The target was ubiquitin-conjugating enzyme E2 W.

Target sequence: MSDAATRRLMKELAQLKSEAPEGLLVDNTSTSNDLKQWKIGVVGAEGTLYAGEVFMLQFTFGPQYPFNSPEVMFVGETIPAHPHIYSNGHICLSILSDDWTPALSVQSVCLSILSMLSSSKEKKHPIDDAIYVRTCSKNPSKTRWWFHDDSV

Starting minibinder sequence: MKKKKKISDAELDELFAEIDEANSPFIRMLQRLLRLAIGGSSSASFRKLQRELRREIREERRYWEEAIRRLQQ

The two are predicted to dock like this:
């Protein structure tokens, strides 16, 4: 990871800790020593299907961040059941693939995911979940093209 | 041979400053989208803002693709 990418991540972490959006458990945010992997707690908003539920997001940053998207997925024992979230924690969200731009940030991704959770009318995984979970490690780039929708 | 001519420290600092300035409008739009999702606003209002946000993101992506291409020449 370049020095510039490391400086960017340190700045984002400080901003996240000092001025977190509602719904992020920034006091529980942990990072690897090299800043390549972060875990951020997410709390479902009151008035939504996920009210009070706690989930863990894992970000993995490559050497070209922020010019390339982070890899982002839910991890741990609790994976939200959502039409755009697979049971293995993978997230179908266009900004994590084709729509990524360097102007987005960790905070941007967290807000988009919170909006996706908060807008849902049903708790179910995608219709192709069983197939996706069995095959995703073989064709990760093809999997990005299987679910293209209006979510951001 | 050093590759400073490709991307200098000063050029990289300016690039990140530009990225930081571009980030704030997206944060504000995303905060508004979240409020619509939580606040019981109509699905139409939420989807309209979602489409607008996607359009803005894609315009920003085109801008950054060109900027990055110039820096790699």
């Amino acid at each position: 990871m370049s020095d510039a990418a490391t400086r960017r991540l340190m700045k984002e972490l400080a901003q996240l800790k000092s001025e977190a959006p509602e719904g992020l458990l920034v006091d529980n945010t942990s990072t690897s020593n090299d800043l390549k992997q972060w875990k951020i707690g997410v709390v479902g908003a009151e008035g939504t299907l996920y009210a009070g539920e706690v989930f863990m997001l894992q970000f993995t940053f490559g050497p070209q961040y922020p010019f390339n998207s982070p890899e982002v997925m839910f991890v741990g024992e609790t994976i939200p059941a959502h039409p755009h979230i697979y049971s293995n924690g993978h997230i179908c969200l266009s900004i994590l693939s084709d729509d990524w731009t360097p102007a987005l940030s960790v905070q941007s991704v967290c807000l988009s995911i919170l909006s996706m959770l908060s807008s849902s009318k049903e708790k179910k995984h995608p219709i192709d979940d069983a197939i996706y979970v069995r095959t995703c490690s073989k064709n990760p780039s093809k999997t990005r093209w299987w679910f293209h929708d209006d979510s951001v | 041979m050093k590759k400073k001519k490709k991307i200098s420290d000063a050029e990289l600092d300016e690039l990140f400053a530009e990225i930081d300035e571009a980030n704030s409008p997206f944060i504000r739009m995303l905060q508004r989208l979240l409020r619509l999702a939580i606040g019981g606003s109509s699905s139409a209002s939420f989807r309209k803002l979602q489409r607008e946000l996607r359009r803005e993101i894609r315009e920003e992506r085109r801008y950054w693709e060109e900027a990055i291409r110039r820096l790699q020449q």

Every structure and change in binding described here was predicted by computation, and none was measured.

The first trial was F16M+L30V+A37E. In the starting binder, Phe16 lay against the target's Ala4, Arg8 and Pro66, Leu30 against its Ser108, Leu111 and Ser112, and Ala37 against its Ser118 and Ser119. The calculation strongly disfavored the variant. It yielded no reliable complex, so new contacts could not be read. A shorter, branched valine or a bulky, charged glutamate may have fitted poorly against the target's helix, but no single swap could be blamed.

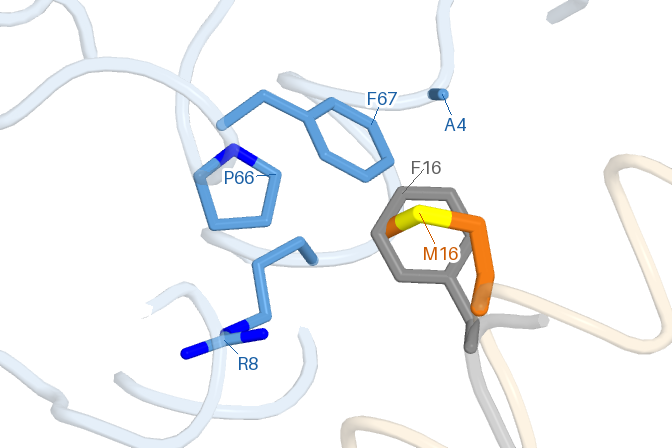
F16M near target Ala4, Arg8, Pro66 and Phe67, with the old side chain in gray, the new one in orange and target residues in blue. Each close-up shows one of several predicted models, with close polar atoms joined by dashes; the text goes by what most predictions agree on, which may be fewer bonds.

Trial 2 was L15F+L34F. Binder Leu15 touched target Phe67, while binder Leu34 met target Leu114 and made a backbone hydrogen bond to Ser115. Predicted binding was about the same, and the starting design remained the incumbent. Both phenylalanines kept those contacts, and Phe34 also reached the target's Ala45, Leu111 and Ser118. Contacts lost at binder Ile19 and Glu60 may have offset that gain.

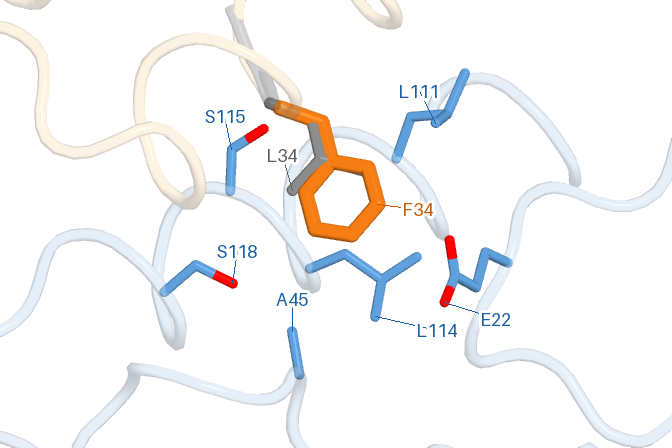
L34F beside target Ala45, Leu111, Leu114, Ser115 and Ser118.

Trial 3 combined I19V+S43G+R61Y. Binder Ile19 rested on target Phe67 and Pro102, binder Ser43 grazed target Lys121, and binder Arg61 touched target Asp99 while hydrogen bonding to the backbone of Asp98. This design was predicted to bind worse. Val19 kept the same partners and Gly43 had none, while Tyr61 only brushed target Trp100 and Thr101. Removing a positive side chain from beside two aspartates was the likeliest cost.

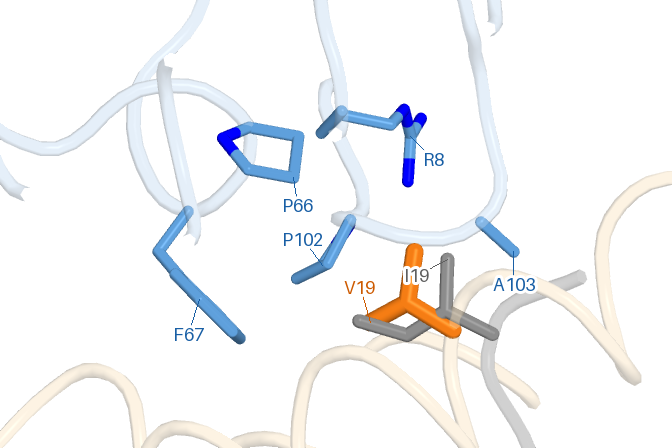
I19V beside target Phe67, Pro102 and Ala103.

In trial 4, D20E+L34F+I57K changed the binder's Asp20, which formed salt bridges with target Arg8 and Lys11, its Leu34, on target Leu114 and Ser115, and its Ile57, on target Asp99. The result was expected to be a much weaker binder. It could not be placed on the target with confidence. Since L34F had been tolerated earlier, suspicion fell on the other two swaps or on the combination.

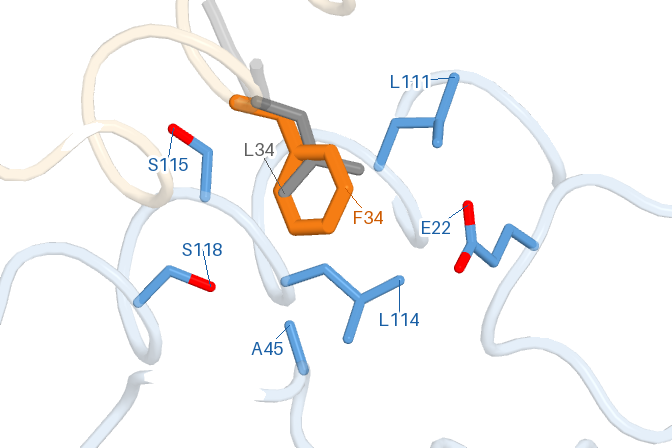
L34F among target Ala45, Leu111, Leu114 and Ser115.

Trial 5 was A17D+N23I. Binder Ala17 had no consistent partner, whereas binder Asn23 hydrogen bonded to the target's Ser105 and Ala103 backbone. The calculation favored this pair, and it became the incumbent. Asp17 stayed clear of the target, and Ile23 settled against target Ala103. Elsewhere, binder Asp20 lost target Arg8, and binder Ile27 lost target Ser108 and Leu111. A nonpolar side chain may have been cheaper to bury beside alanine than an amide, although the two swaps were never separated.

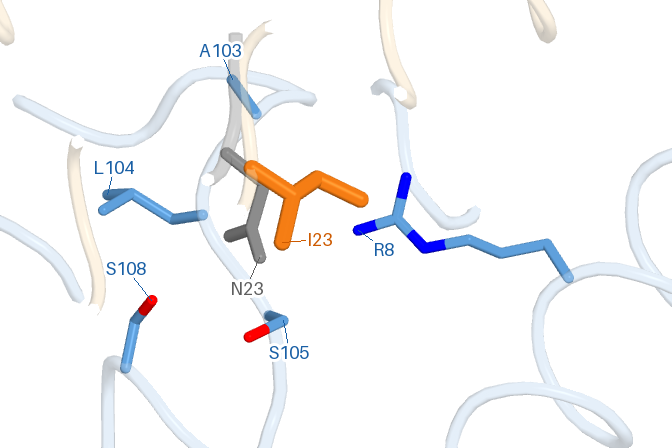
N23I near target Arg8, Ala103, Leu104 and Ser105.

Trial 6 applied F26Y+R51N to the new incumbent. Binder Phe26 covered target Ala103 and Leu104, and binder Arg51 made no lasting contact. The calculation showed no real preference, so neither swap was kept. Tyr26 held the same partners and added target Thr101, while Asn51 stayed out of the interface. There seemed to be room for the hydroxyl group but little use for it.

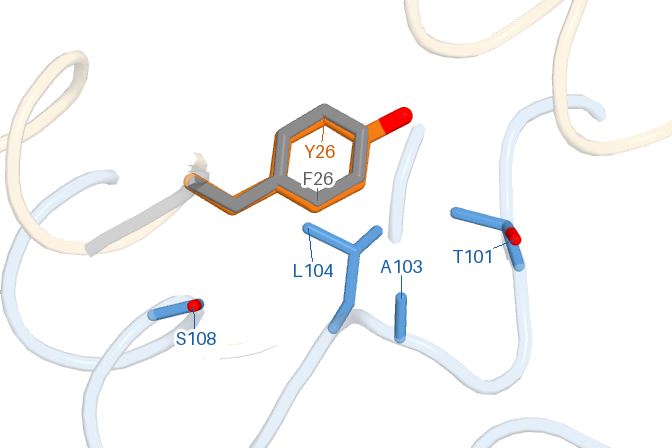
F26Y beside target Thr101, Ala103 and Leu104.

Trial 7, K3A+Q31E, altered binder Lys3, in a loop with no regular target contact, and binder Gln31, which leaned on target Leu111. Predicted binding hardly moved, and the incumbent stood. Ala3 remained free and Glu31 still met the target's leucine, suggesting that this contact relied on the carbon stem that glutamine and glutamate share.

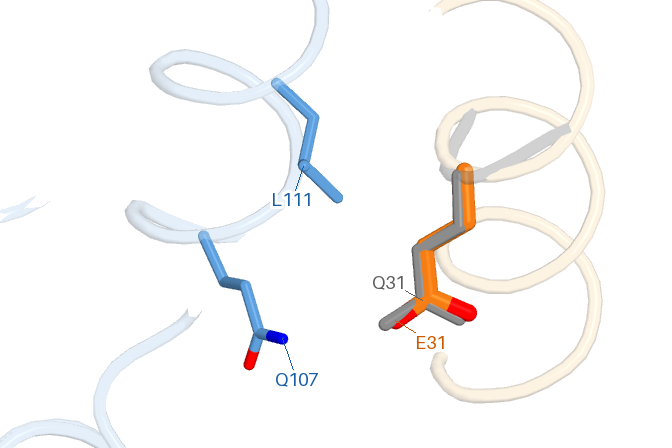
Q31E next to target Gln107 and Leu111.

Trial 8 was D20A+A22P, in the binder's first helix. Asp20 formed a salt bridge with target Lys11, and Ala22 just reached target Ala103. The variant was disfavored by the calculation. Ala20 only skimmed the target's Arg7, Arg8 and Lys11, while Pro22 lay against its Lys11 and Glu12. Binder Glu21 took over the salt bridge, and binder Phe16 and Ile23 lost contacts. Proline, which cannot donate a helical backbone hydrogen bond, may have shifted this segment, though losing the aspartate could also have mattered.

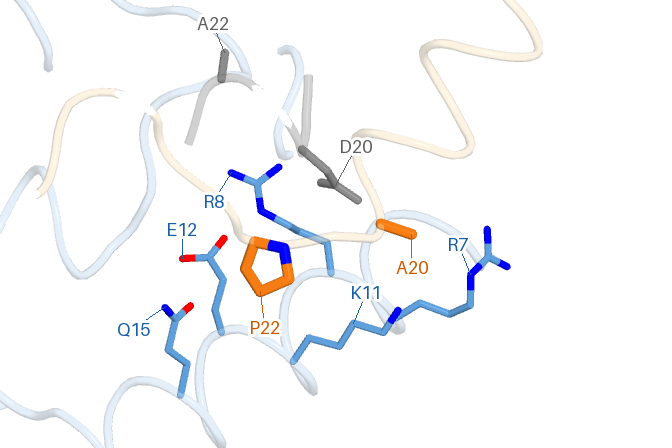
D20A+A22P near target Arg7, Arg8, Lys11 and Glu12, with the old binder laid onto the new pose.

Trial 9 made L15I+D20E, where binder Leu15 touched target Phe67 and binder Asp20 paired with target Lys11. It was predicted to bind about as well as the incumbent, which stayed. Ile15 and Glu20 preserved both interactions, so chemical character seemed to matter more than exact shape. Tolerance of D20E also pointed toward I57K as the problem in trial 4, though on a different background.

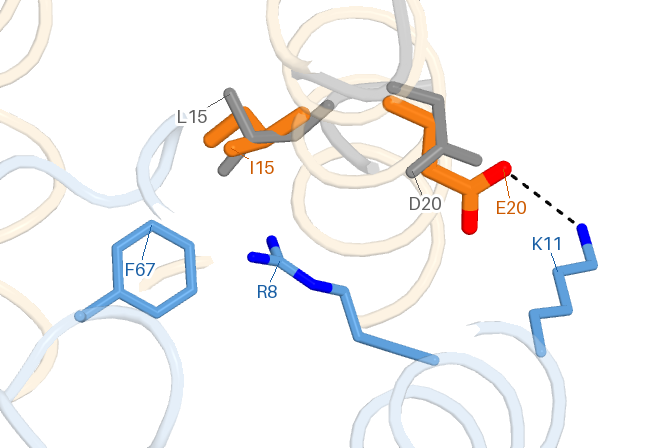
L15I+D20E with target Arg8, Lys11 and Phe67.

Trial 10, E60T+W64Y, fell in the binder's second helix, where Glu60 grazed target Thr101 and Trp64 lay on target Pro102. The calculation rated it level with the incumbent, and it was not retained. Thr60 met target Thr101 more fully and Tyr64 stayed on the proline. Binder Arg61 gained a hydrogen bond to the target's Trp100 backbone. Either aromatic ring apparently gave the proline an adequate surface.

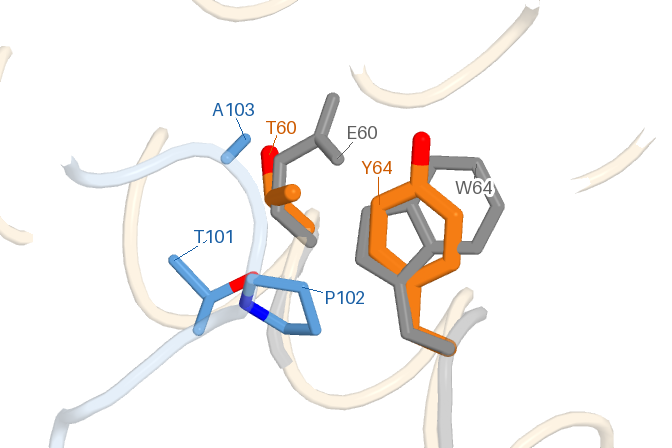
E60T+W64Y beside target Thr101, Pro102 and Ala103.

Trial 11 was Q50E+E60K. Binder Gln50 and Glu60 made only glancing contact with target Val152 and Thr101, respectively. Expected binding was essentially unchanged, leaving the incumbent in place. Glu50 had no steady partner, and Lys60 rested against target Thr101. Both positions were probably peripheral enough to accept a change of charge.

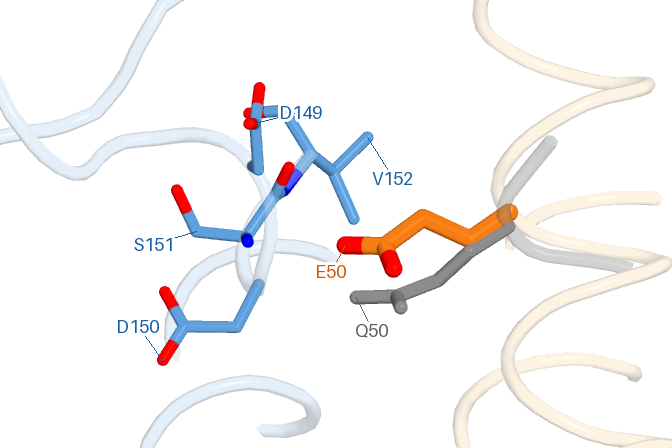
Q50E near target Asp149, Asp150, Ser151 and Val152.

Trial 12 combined F26L+I57V+R61K. Binder Phe26 touched target Ala103 and Leu104, and binder Ile57 touched target Asp99 and Leu104. Binder Arg61 formed a salt bridge with target Asp99 and a hydrogen bond to the Asp98 backbone. This design was predicted to bind better, and all three swaps were carried forward. Leu26 kept both partners, Val57 kept only Asp99, and Lys61 retained the hydrogen bond, lying against Asp98 without the salt bridge. Binder Ile19 newly reached target Ala103, and binder Ile23 reached target Arg8. Smaller side chains may have let the helices seat more comfortably, but the credit belonged to the set.

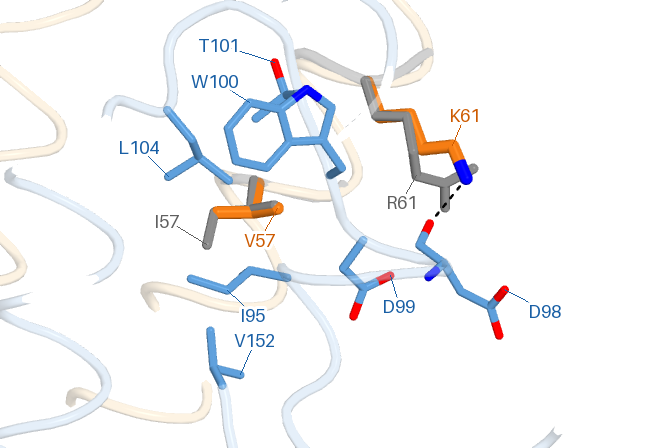
I57V+R61K near target Asp98, Asp99, Trp100 and Leu104.

Trial 13 introduced F16L+E60M. Binder Phe16 now nestled among target Ala4, Ala5, Arg8, Pro66 and Phe67, and binder Glu60 touched target Thr101. The calculation neither favored nor disfavored the pair, and the incumbent stayed. Leu16 met the target's Ala4, Arg7 and Phe67, and Met60 kept its Thr101. Target Arg7 traded its salt bridge with binder Asp13 for bridges with binder Asp17 and Asp20, which may have compensated for the smaller hydrophobic side chain.

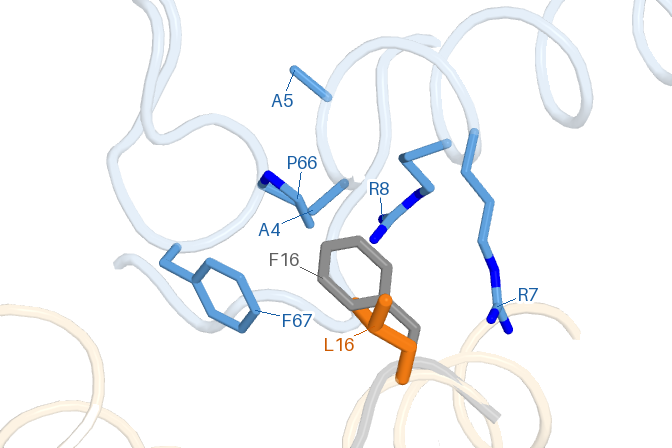
F16L among target Ala4, Arg7, Arg8, Pro66 and Phe67.

Trial 14 was L15D+L34Q+R58A. Binder Leu15 lay on target Phe67, binder Leu34 lay on target Leu114 and Ser115, and binder Arg58 formed a salt bridge with target Asp99. The variant was predicted to bind far worse. Asp15 and Ala58 both lost hold of the target. Gln34 still touched target Leu114 and hydrogen bonded to Ser118 and the Ser115 backbone. Those bonds apparently could not repay the loss of a hydrophobic contact and a charge pair together.

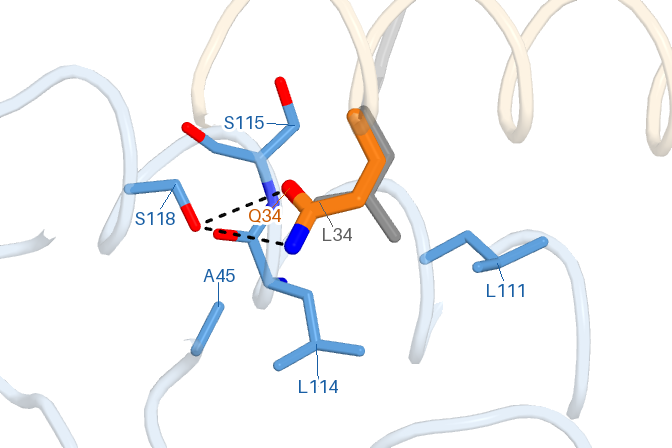
L34Q beside target Leu114, Ser115 and Ser118.

Trial 15, I38T+R58F, replaced binder Ile38, which touched target Ala45, and binder Arg58, the salt bridge partner of target Asp99. A weaker binder was expected from this pair. Thr38 only brushed the target's Ala45, Thr48 and Ser118, and Phe58 found no stable partner. Losing the arginine was the feature shared with trial 14, suggesting that its charge mattered, though the smaller, more polar threonine may have contributed.

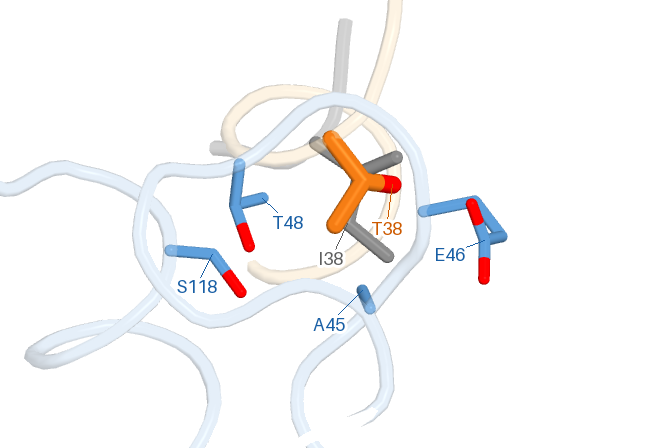
I38T near target Ala45, Thr48 and Ser118.

Trial 16 was D13E+L30E+K61E. Binder Asp13 paired with target Arg7, binder Leu30 sat among target Ser108, Leu111 and Ser112, and binder Lys61 bonded to the target's Asp98 backbone. The calculation disfavored the set. Glu13 scarcely reached Arg7, while Glu30 kept its neighbors and added hydrogen bonds to target Ser112. Glu61 put a negative charge close to target Asp99. That repulsion and the cost of partly burying Glu30 were both plausible causes.

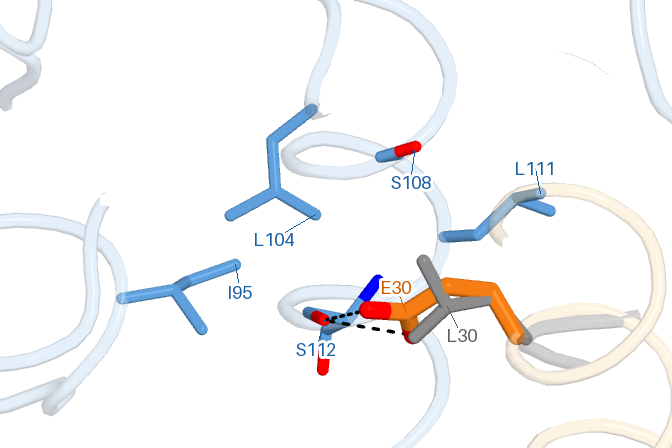
L30E among target Ser108, Leu111 and Ser112.

Trial 17 made L33S+I38Y toward the end of the binder's first helix, where Leu33 touched target Ser115 and Ile38 touched target Ala45. Predicted binding fell sharply. No dependable arrangement of the complex emerged, so contacts could not explain the result. Serine may have removed packing and weakened the helix, or tyrosine may have been too large for its site.

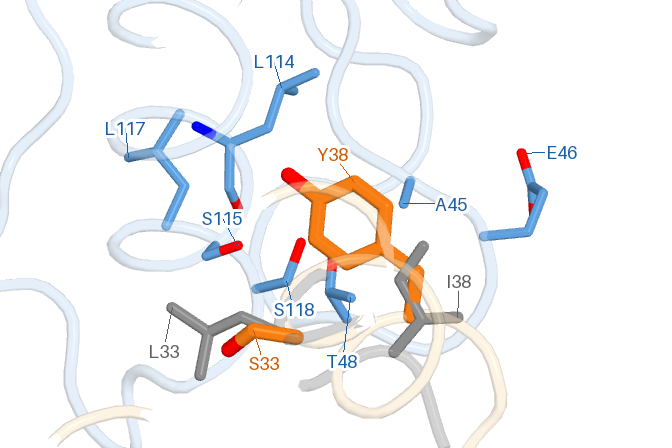
L33S+I38Y near target Ala45, Ser115 and Ser118, with the variant laid onto the earlier design's pose.

Trial 18 combined L12K+I27T+E60M. Binder Leu12 touched target Ala4 and Phe67, binder Ile27 touched target Gln107, and binder Glu60 touched target Thr101. The design was expected to bind much like the incumbent and was not kept. Lys12 left the interface, while Thr27 and Met60 retained their partners. Binder Asp13 and Phe16 lost contacts, but binder Trp64, Ile68 and Leu71 gained them at target Ala103, Pro102 and Phe67, respectively, perhaps evening the balance.

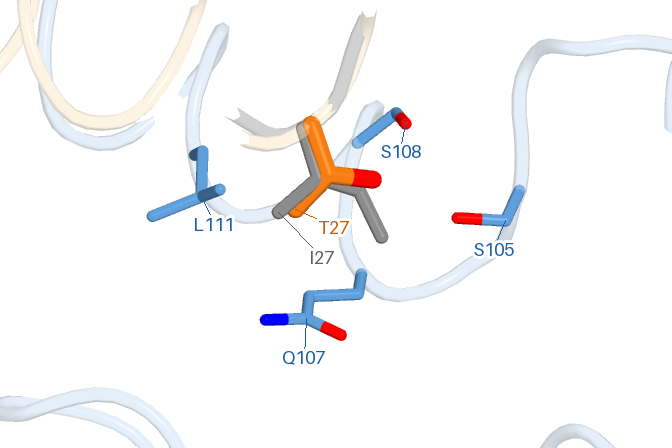
I27T beside target Ser105, Gln107, Ser108 and Leu111.

Trial 19 was A22L+V57I+K61I. Binder Ala22 grazed target Ala103, binder Val57 touched target Asp99, and binder Lys61 hydrogen bonded to the target's Asp98 backbone. It was predicted to bind worse. Leu22 and Ile57 kept the same partners, whereas Ile61 lay against target Asp99 and Trp100 without the hydrogen bond. Binder Phe16 and Ile23 also lost touch with target Arg8. A nonpolar residue facing the acidic loop was the likeliest cause, consistent with the tyrosine and glutamate variants at position 61.

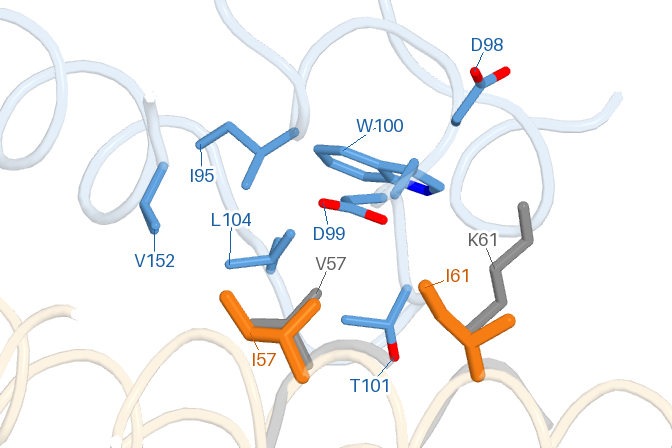
V57I+K61I near target Asp98, Asp99 and Trp100.

The best design overall was the incumbent from trial 12, carrying A17D+N23I+F26L+I57V+R61K. It was predicted to bind better than the starting design, with a confidently modelled interface.

Final sequence: MKKKKKISDAELDELFDEIDEAISPLIRMLQRLLRLAIGGSSSASFRKLQRELRREVREEKRYWEEAIRRLQQ

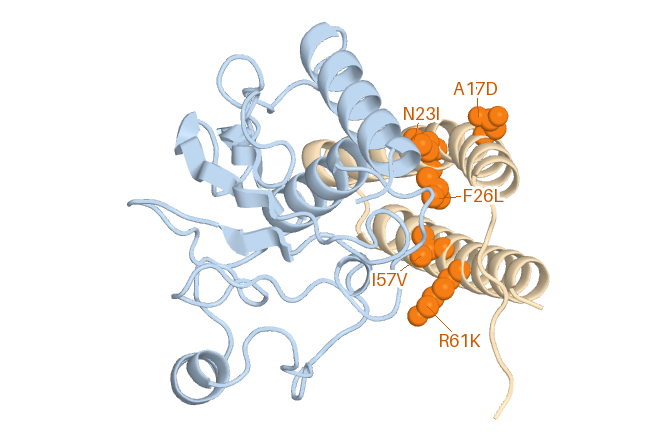
The whole final complex, with the target in pale blue, the binder in pale orange and side chains that differ from the start as orange spheres.

The predictions most consistently favored positive side chains at binder positions 58 and 61, facing the target's Asp98 and Asp99. Arginine served at 58, and lysine or arginine at 61. Every variant that removed either charge was disfavored, although each carried other swaps. Nearby position 57 suited valine or isoleucine, and lysine there was suspect.

Along the binder's first helix, the predictions favored a largely hydrophobic face. Positions 15, 16 and 19 gathered around target Phe67, Ile23 and Leu26 covered target Ala103, and Leu30, Leu33, Leu34 and Ala37 followed the target helix from Ser108 to Ser119, with binder Ile38 on target Ala45. An acid at binder position 20 complemented target Lys11, and an aromatic ring at 64 covered target Pro102. Binder positions 15, 16, 26 and 34 accepted other hydrophobic shapes, while 12, 27, 31, 50 and 60 tolerated changes in polarity or charge.

The calculation disfavored combinations that put polar or charged residues at binder positions 15, 30, 33, 34 or 37, replaced Ile38 with threonine or tyrosine, or placed proline at 22. Extra contacts and hydrogen bonds were a poor guide on their own, since both predicted improvements gave up polar interactions.